# Substitutions in a minibinder against FlgN

A phenylalanine on a helix of the FlgN protein from Halodesulfovibrio marks the target site, where side chains from the N-terminal loop and both helices of a 65-residue minibinder converge. All structures here are modeled, so every effect on binding is a prediction and not a measurement.

Target sequence: MRVQPMDELITLLSKQAEQIEKLESHAATLAHDPQQIQRYRCILEEKARLLSGLAHLSQPITKKMPPEKATPVQHMLNRFSQSATTSMRIGSPFYMSALLYPQDHQPGQPNDLQLFIQQLKEQE

Starting binder: GPDFSMFTEEQWLEEARKAIKKFGELFEELEESEKSTEEDFKNLKEELEFNVKLIEKLYKEQFGN

Modelled complex:
């Protein structure tokens, strides 16, 4: 039985979102230790690196989708990846840490990638 | 959300200065590129504005009132 492209995409994005949550949880354990500043920066860089590749990683799946569905998905994934790429070019841990989080985000609320995945699930 | 409590005020200010300098360099790259669009400048400006507000917010939370 053939898997629909949207289900395949949701699976891929959910795995990436889980990996990012693990990275953020790990960074949080280091956030109060000045001796761990470089490990903290490395974890934030890995978060940015995962997001920077997200649009490219998703491309084989989105190519299988009808253009009217693929275009807005590609646009959102490109925004995630472009912001992450910019954060690495700047080299700012402030910006890397804020990837996926709007200024008004509150603890306990889903991040932008989690919200996007929820929206994709609702389209099915 | 962001947590930079491990940074001293000097380290925080140095990272903020480096980020602002780097944004300036990225704007210069867009100005010099024949392929850049008005939307590219708008997007980079919005990212800078977000980053400045974030830096200001974190500074007040950690070192100010």
């Amino acid at each position: 039985m053939r898997v629909q492209p949207m289900d395949e995409l949701i699976t891929l994005l959910s795995k990436q979102a889980e990996q990012i949550e693990k990275l953020e949880s790990h960074a949080a354990t280091l956030a109060h230790d000045p001796q761990q500043i470089q490990r903290y920066r490395c974890i934030l860089e890995e978060k940015a690196r995962l997001l920077s590749g997200l649009a490219h990683l998703s491309q084989p799946i989105t190519k299988k989708m009808p253009p009217e569905k693929a275009t807005p998905v590609q646009h959102m994934l490109n925004r995630f990846s472009q912001s992450a790429t910019t954060s690495m070019r700047i080299g700012s841990p402030f910006y890397m840490s804020a990837l996926l989080y709007p200024q008004d985000h509150q603890p306990g609320q889903p991040n932008d990638l989690q919200l996007f995945i929820q929206q994709l699930k609702e389209q099915e | 959300g962001p947590d930079f409590s491990m940074f001293t005020e000097e380290q925080w200010l140095e990272e903020a200065r480096k980020a602002i300098k780097k944004f300036g360099e990225l704007f210069e790259e867009l100005e010099e590129s024949e392929k850049s669009t008005e939307e590219d400048f708008k997007n980079l400006k919005e990212e800078l504005e977000f980053n400045v507000k974030l830096i200001e917010k974190l500074y007040k939370e950690q070192f100010g009132n």

That phenylalanine is target F94. Each design alters the binder's parent sequence, meaning the best one so far, which is initially the starting binder.

1. This design substitutes E to H at position 47 and K to Q at position 53. Binder E47 hydrogen-bonds to target S83, T86 and Y95, while K53 grazes target Q103. Predicted binding holds roughly steady, and the parent is kept. H47 lies against T86 and Y95 but hydrogen-bonds only to Y95, and Q53 bonds to Q103. Losses and gains may cancel.

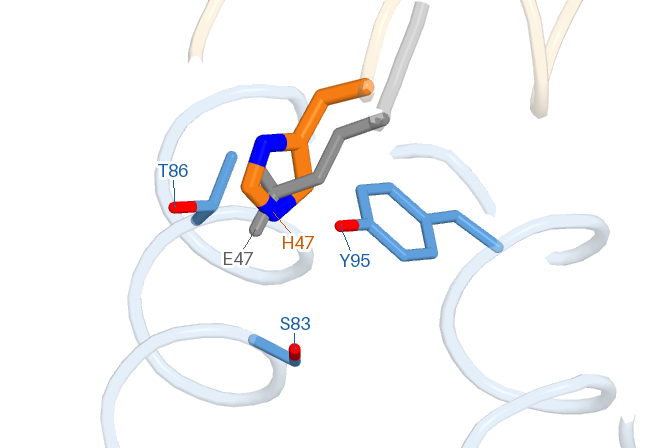
E to H at position 47, with the old side chain in gray, the new in orange, and target S83, T86 and Y95 in blue. Each close-up shows one of several predicted models, with close polar atoms joined by dashes; a bond that most other predictions lack is treated as absent in the text.

2. The substitutions are P to N at position 2, in the loop against target S97, and W to I at position 12, in helix 1 against target F94. They yield a binder predicted to grip more firmly, which becomes the parent. N2 only brushes target S97 and A98, while I12 keeps the F94 contact and binder L58 joins it. Repacking around F94 may help, but neither substitution is tested alone.

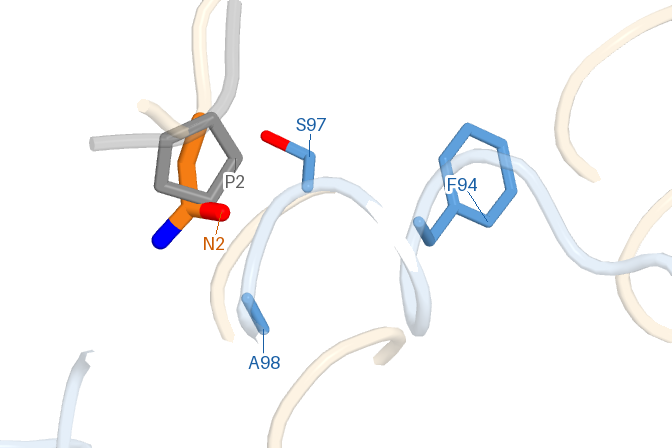
P to N at position 2, with target F94, S97 and A98.

3. M to F at position 6 accompanies A to F at position 19. Binder M6 nestles among target A31, D33, P34, I37 and Y40, and A19 scarcely reaches target I90. This binder is expected to stick far worse than the parent. F6 trades D33 and P34 for target H32, F19 meets I90, and helix 2 loses contacts with target T86, Y95 and A98. The added bulk may shift the binder.

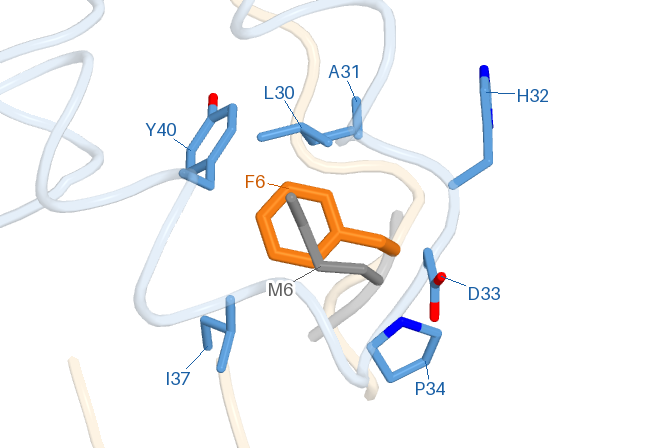
M to F at position 6, with target A31, H32, D33, P34, I37 and Y40.

4. L to Y at position 58 alters a helix 2 residue resting on target F94. The resulting binder is predicted to underperform the parent. Y58 still touches F94, so the contacts do not explain the decline.

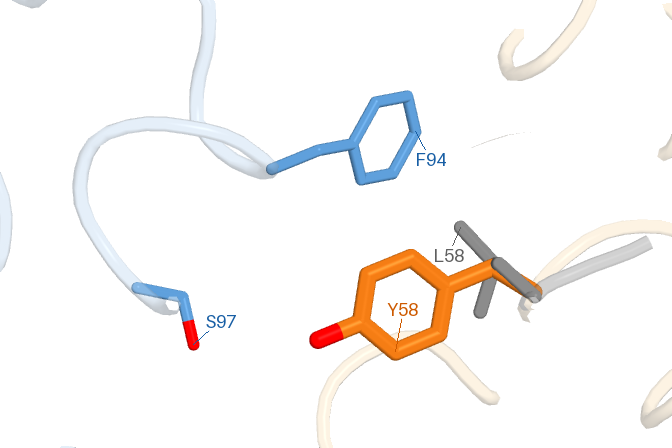
L to Y at position 58, with target F94 and S97.

5. This design pairs F to V at position 7 with K to H at position 57. Binder F7 skims target I37 and P93, and K57 hydrogen-bonds to the backbone of target Q103. Predicted binding deteriorates sharply versus the parent. The binder cannot be placed reliably, leaving its contacts and the cause unknown.

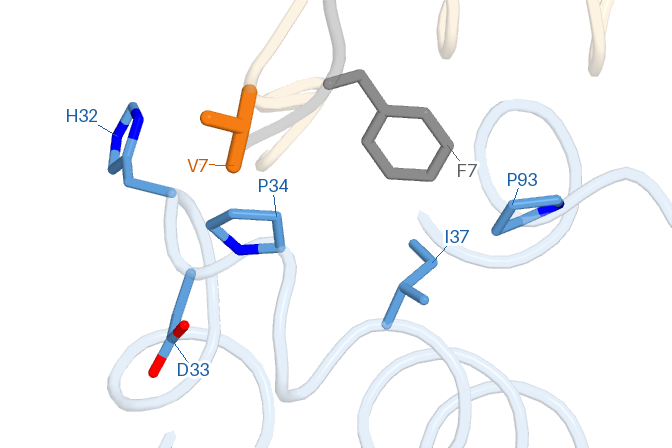
F to V at position 7, with target P34, I37 and P93.

6. M to I at position 6 changes the loop side chain lying among target A31, D33, P34, I37 and Y40. It yields a binder modeled to grip less firmly than the parent. I6 keeps the backbone hydrogen bond to A31 but loses P34, as F6 does. Flexible, unbranched methionine probably follows this surface more closely.

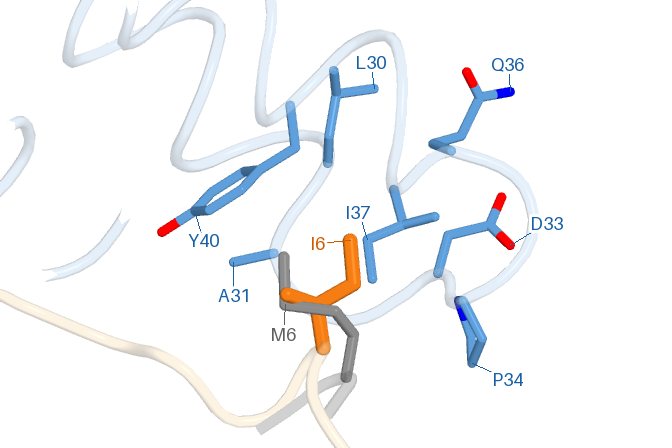
M to I at position 6, with target A31, D33, P34, I37 and Y40.

7. F to W at position 23 enlarges a helix 1 ring that contacts target I90. The binder bearing it is predicted to stick much worse than the parent. W23 reaches both I90 and target Y95, so lost contact is not the explanation. The indole may be too large to fit comfortably.

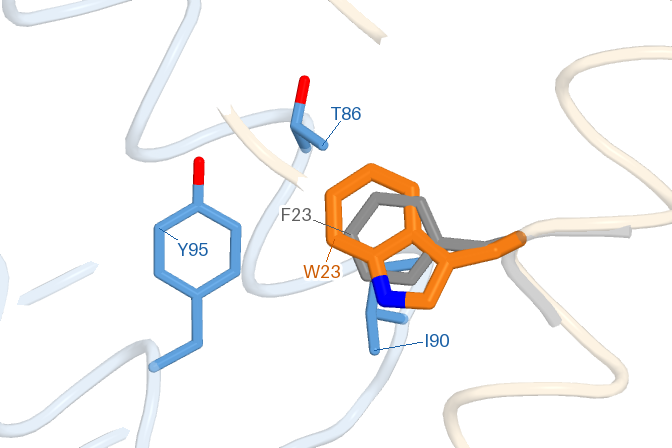
F to W at position 23, with target T86, I90 and Y95.

8. E to D at position 47 shortens a helix 2 side chain that, in the current parent, touches and hydrogen-bonds to target T86. This binder is predicted to outbind the parent and replaces it. D47 forms a salt bridge with target R79 and a hydrogen bond with target Y95, and binder N43 also meets R79. The shorter side chain seems to position its carboxylate better for these partners.

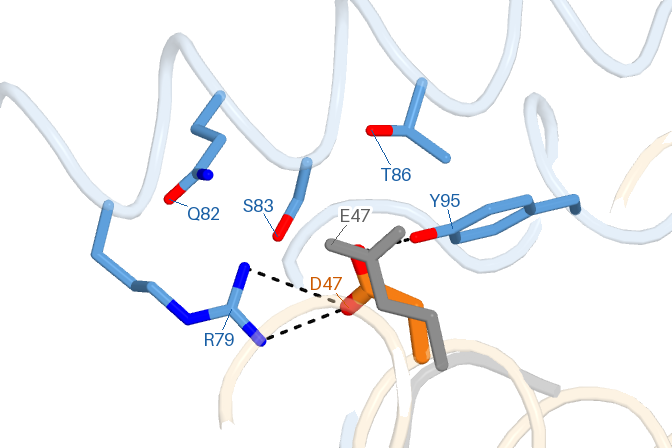
E to D at position 47, with target R79, T86 and Y95.

9. F to H at position 50 replaces a helix 2 ring lying across target A98, P102 and Q103. Computed binding deteriorates versus the parent. H50 instead contacts target Y95 and hydrogen-bonds to the backbone of target Y101, while binder K57 loses its bond to Q103. The new polar contact apparently does not repay what is lost around A98 and Q103.

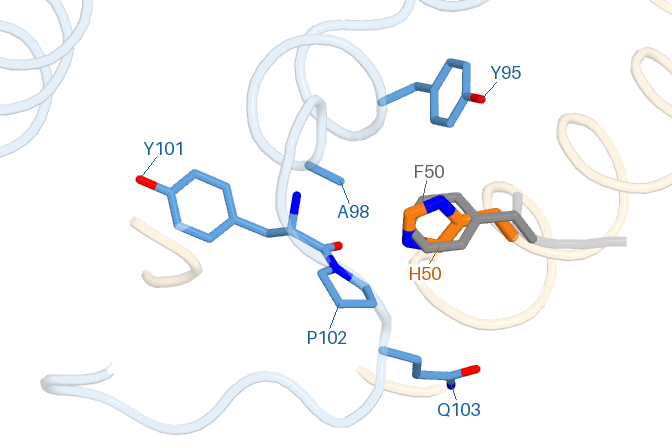
F to H at position 50, with target Y95, A98, Y101, P102 and Q103.

10. The substitutions are G to N at position 1 and E to R at position 15. Binder G1 has no stable partner, whereas E15 forms a salt bridge with target R41 and touches target F94. The predicted grip is far weaker than the parent's. No dependable pose emerges. Repulsion between R15 and R41 is plausible, though its effect cannot be separated from that of N1.

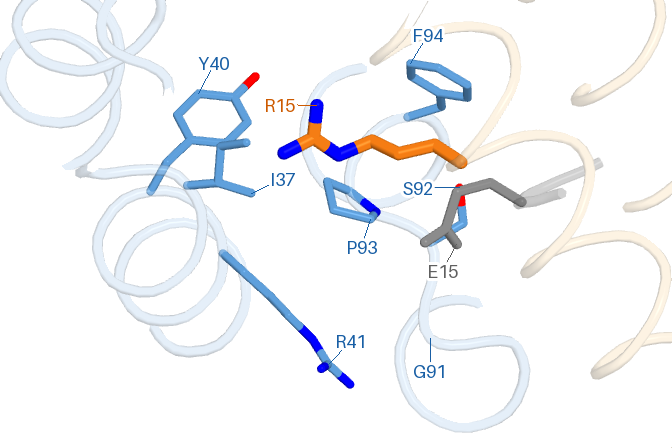
E to R at position 15, with target R41, P93 and F94.

11. F to W at position 7 comes with L to A at position 58. Both original residues touch target F94, and F7 also meets target I37 and P93. This binder is expected to stick far worse than the parent. W7 extends to target Y40 and R41, but A58 leaves the interface, and binder F50 and K57 lose their hydrogen bonds to target Q103. Crowding at the loop, lost cover for F94, or both may be responsible.

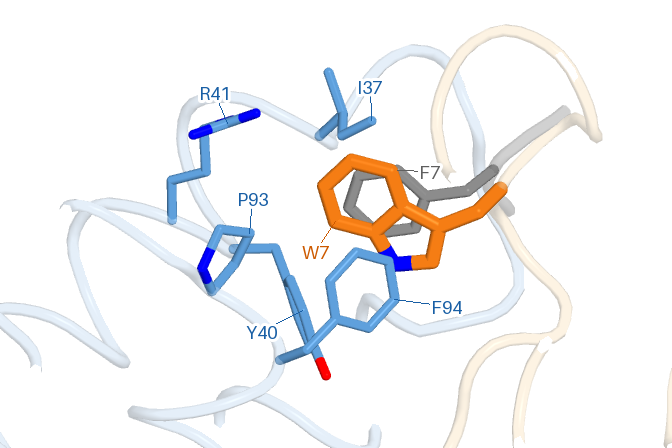
F to W at position 7, with target I37, Y40, R41, P93 and F94.

12. This design combines F to K at position 50 with L to Y at position 58. Binder F50 covers target A98, P102 and Q103, and L58 touches target F94. It is predicted to underperform the parent. K50 hydrogen-bonds to the target backbone at A98 and Y101 but, like H50, gives up P102 and Q103. Y58 stays on F94 yet is unfavorable alone in design 4, so either substitution could contribute.

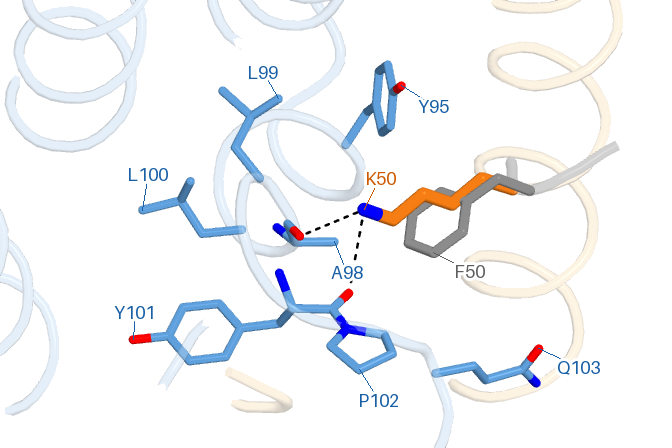
F to K at position 50, with target Y95, A98, Y101, P102 and Q103.

13. E to D at position 46 is paired with L to F at position 54. Binder E46 forms a salt bridge with target R79, and L54 sits against target F94 and A98. Modeled binding deteriorates greatly versus the parent. D46 hardly reaches R79, while F54 keeps the leucine's partners. The lost bridge or a crowded ring could account for the drop.

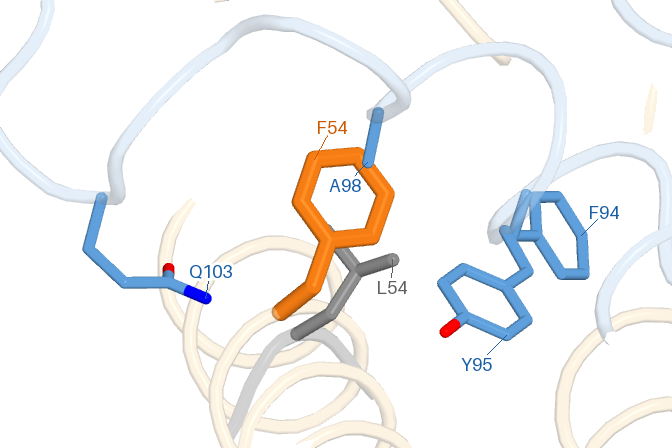
L to F at position 54, with target F94, Y95 and A98.

14. The loop receives D to N at position 3 and F to D at position 4. Binder D3 grazes target A31 and Y40, while F4 lodges among target Y40, P93, F94 and S97. The resulting binder is predicted to grip much less firmly than the parent. N3 has no lasting contact, and D4 merely brushes target H32. A carboxylate probably cannot replace a ring in this largely nonpolar pocket, although N3 may contribute.

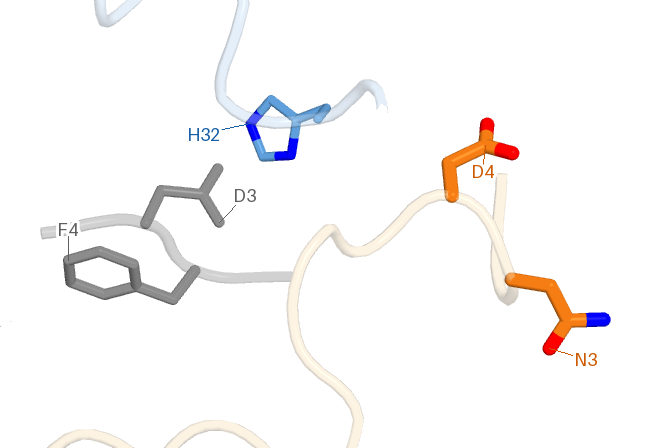
F to D at position 4 and D to N at position 3, with target H32 and the old binder overlaid on the new pose.

15. The substitutions are K to R at position 22, which leans on target I90, and L to G at position 44, which lightly touches target T86. The binder bearing them is expected to stick far worse than the parent. R22 adds a hydrogen bond to the I90 backbone, but binder L26 loses I90 and G44 makes no consistent contact. Glycine may destabilize helix 2, or arginine may disturb packing around I90.

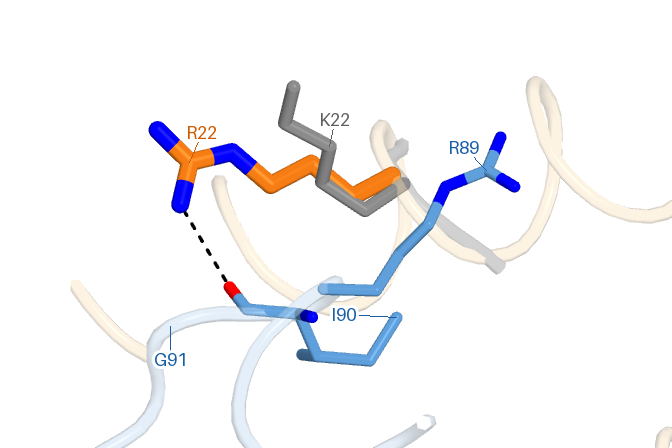
K to R at position 22, with target R89, I90 and G91.

16. I to F at position 12 accompanies D to Q at position 47. Binder I12 touches target F94, and D47 pairs with target R79 and hydrogen-bonds to target Y95. This binder is predicted to outbind the parent and succeeds it. F12 stays on F94, and Q47 keeps the Y95 bond while meeting target T86. Contacts with R79 are lost, but binder D3, S5 and M6 gain contacts with target A31. A better-seated loop may compensate, though neither substitution can be credited alone.

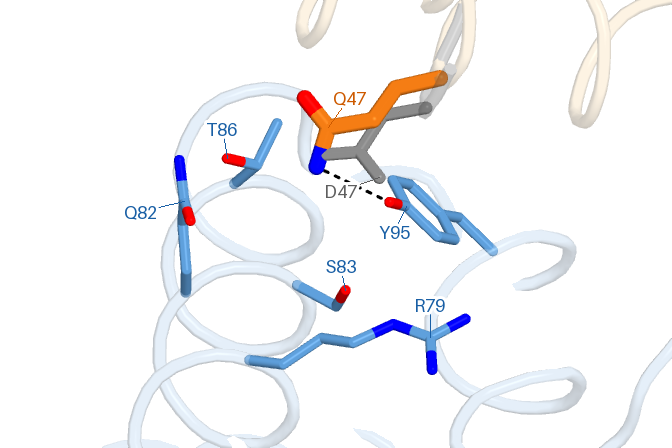
D to Q at position 47, with target R79, T86 and Y95.

Design 16 is the best overall and is predicted to bind far better than the start, with a confidently modeled interface. Its net substitutions are P to N at position 2, W to F at position 12 and E to Q at position 47.

Final binder: GNDFSMFTEEQFLEEARKAIKKFGELFEELEESEKSTEEDFKNLKEQLEFNVKLIEKLYKEQFGN

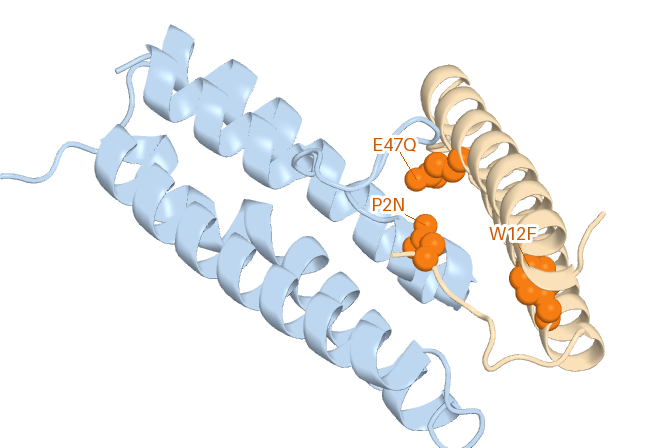
The final complex, with the target in pale blue, the binder in pale orange, and side chains that differ from the start as orange spheres.

The predictions favor a closely fitted nonpolar collar around target F94, built from binder F4, F7, F12, L54, I55 and L58. Beside it, they favor methionine at position 6 against target P34 and I37, phenylalanine at position 23 against target I90, and phenylalanine at position 50 against target A98 and Q103. Position 47 suits a polar side chain that hydrogen-bonds to target Y95 and need not be charged, while position 15 probably needs an acid facing target R41.

The predictions disfavor isoleucine at position 6, tryptophan at 23, histidine at 50 and tyrosine at 58. Paired substitutions also caution, less specifically, against charge at positions 4 and 50, resizing position 7, extra bulk at 6, 19 and 54, and glycine within helix 2. On this surface, a larger side chain that reaches more of the target is no guarantee of better predicted binding.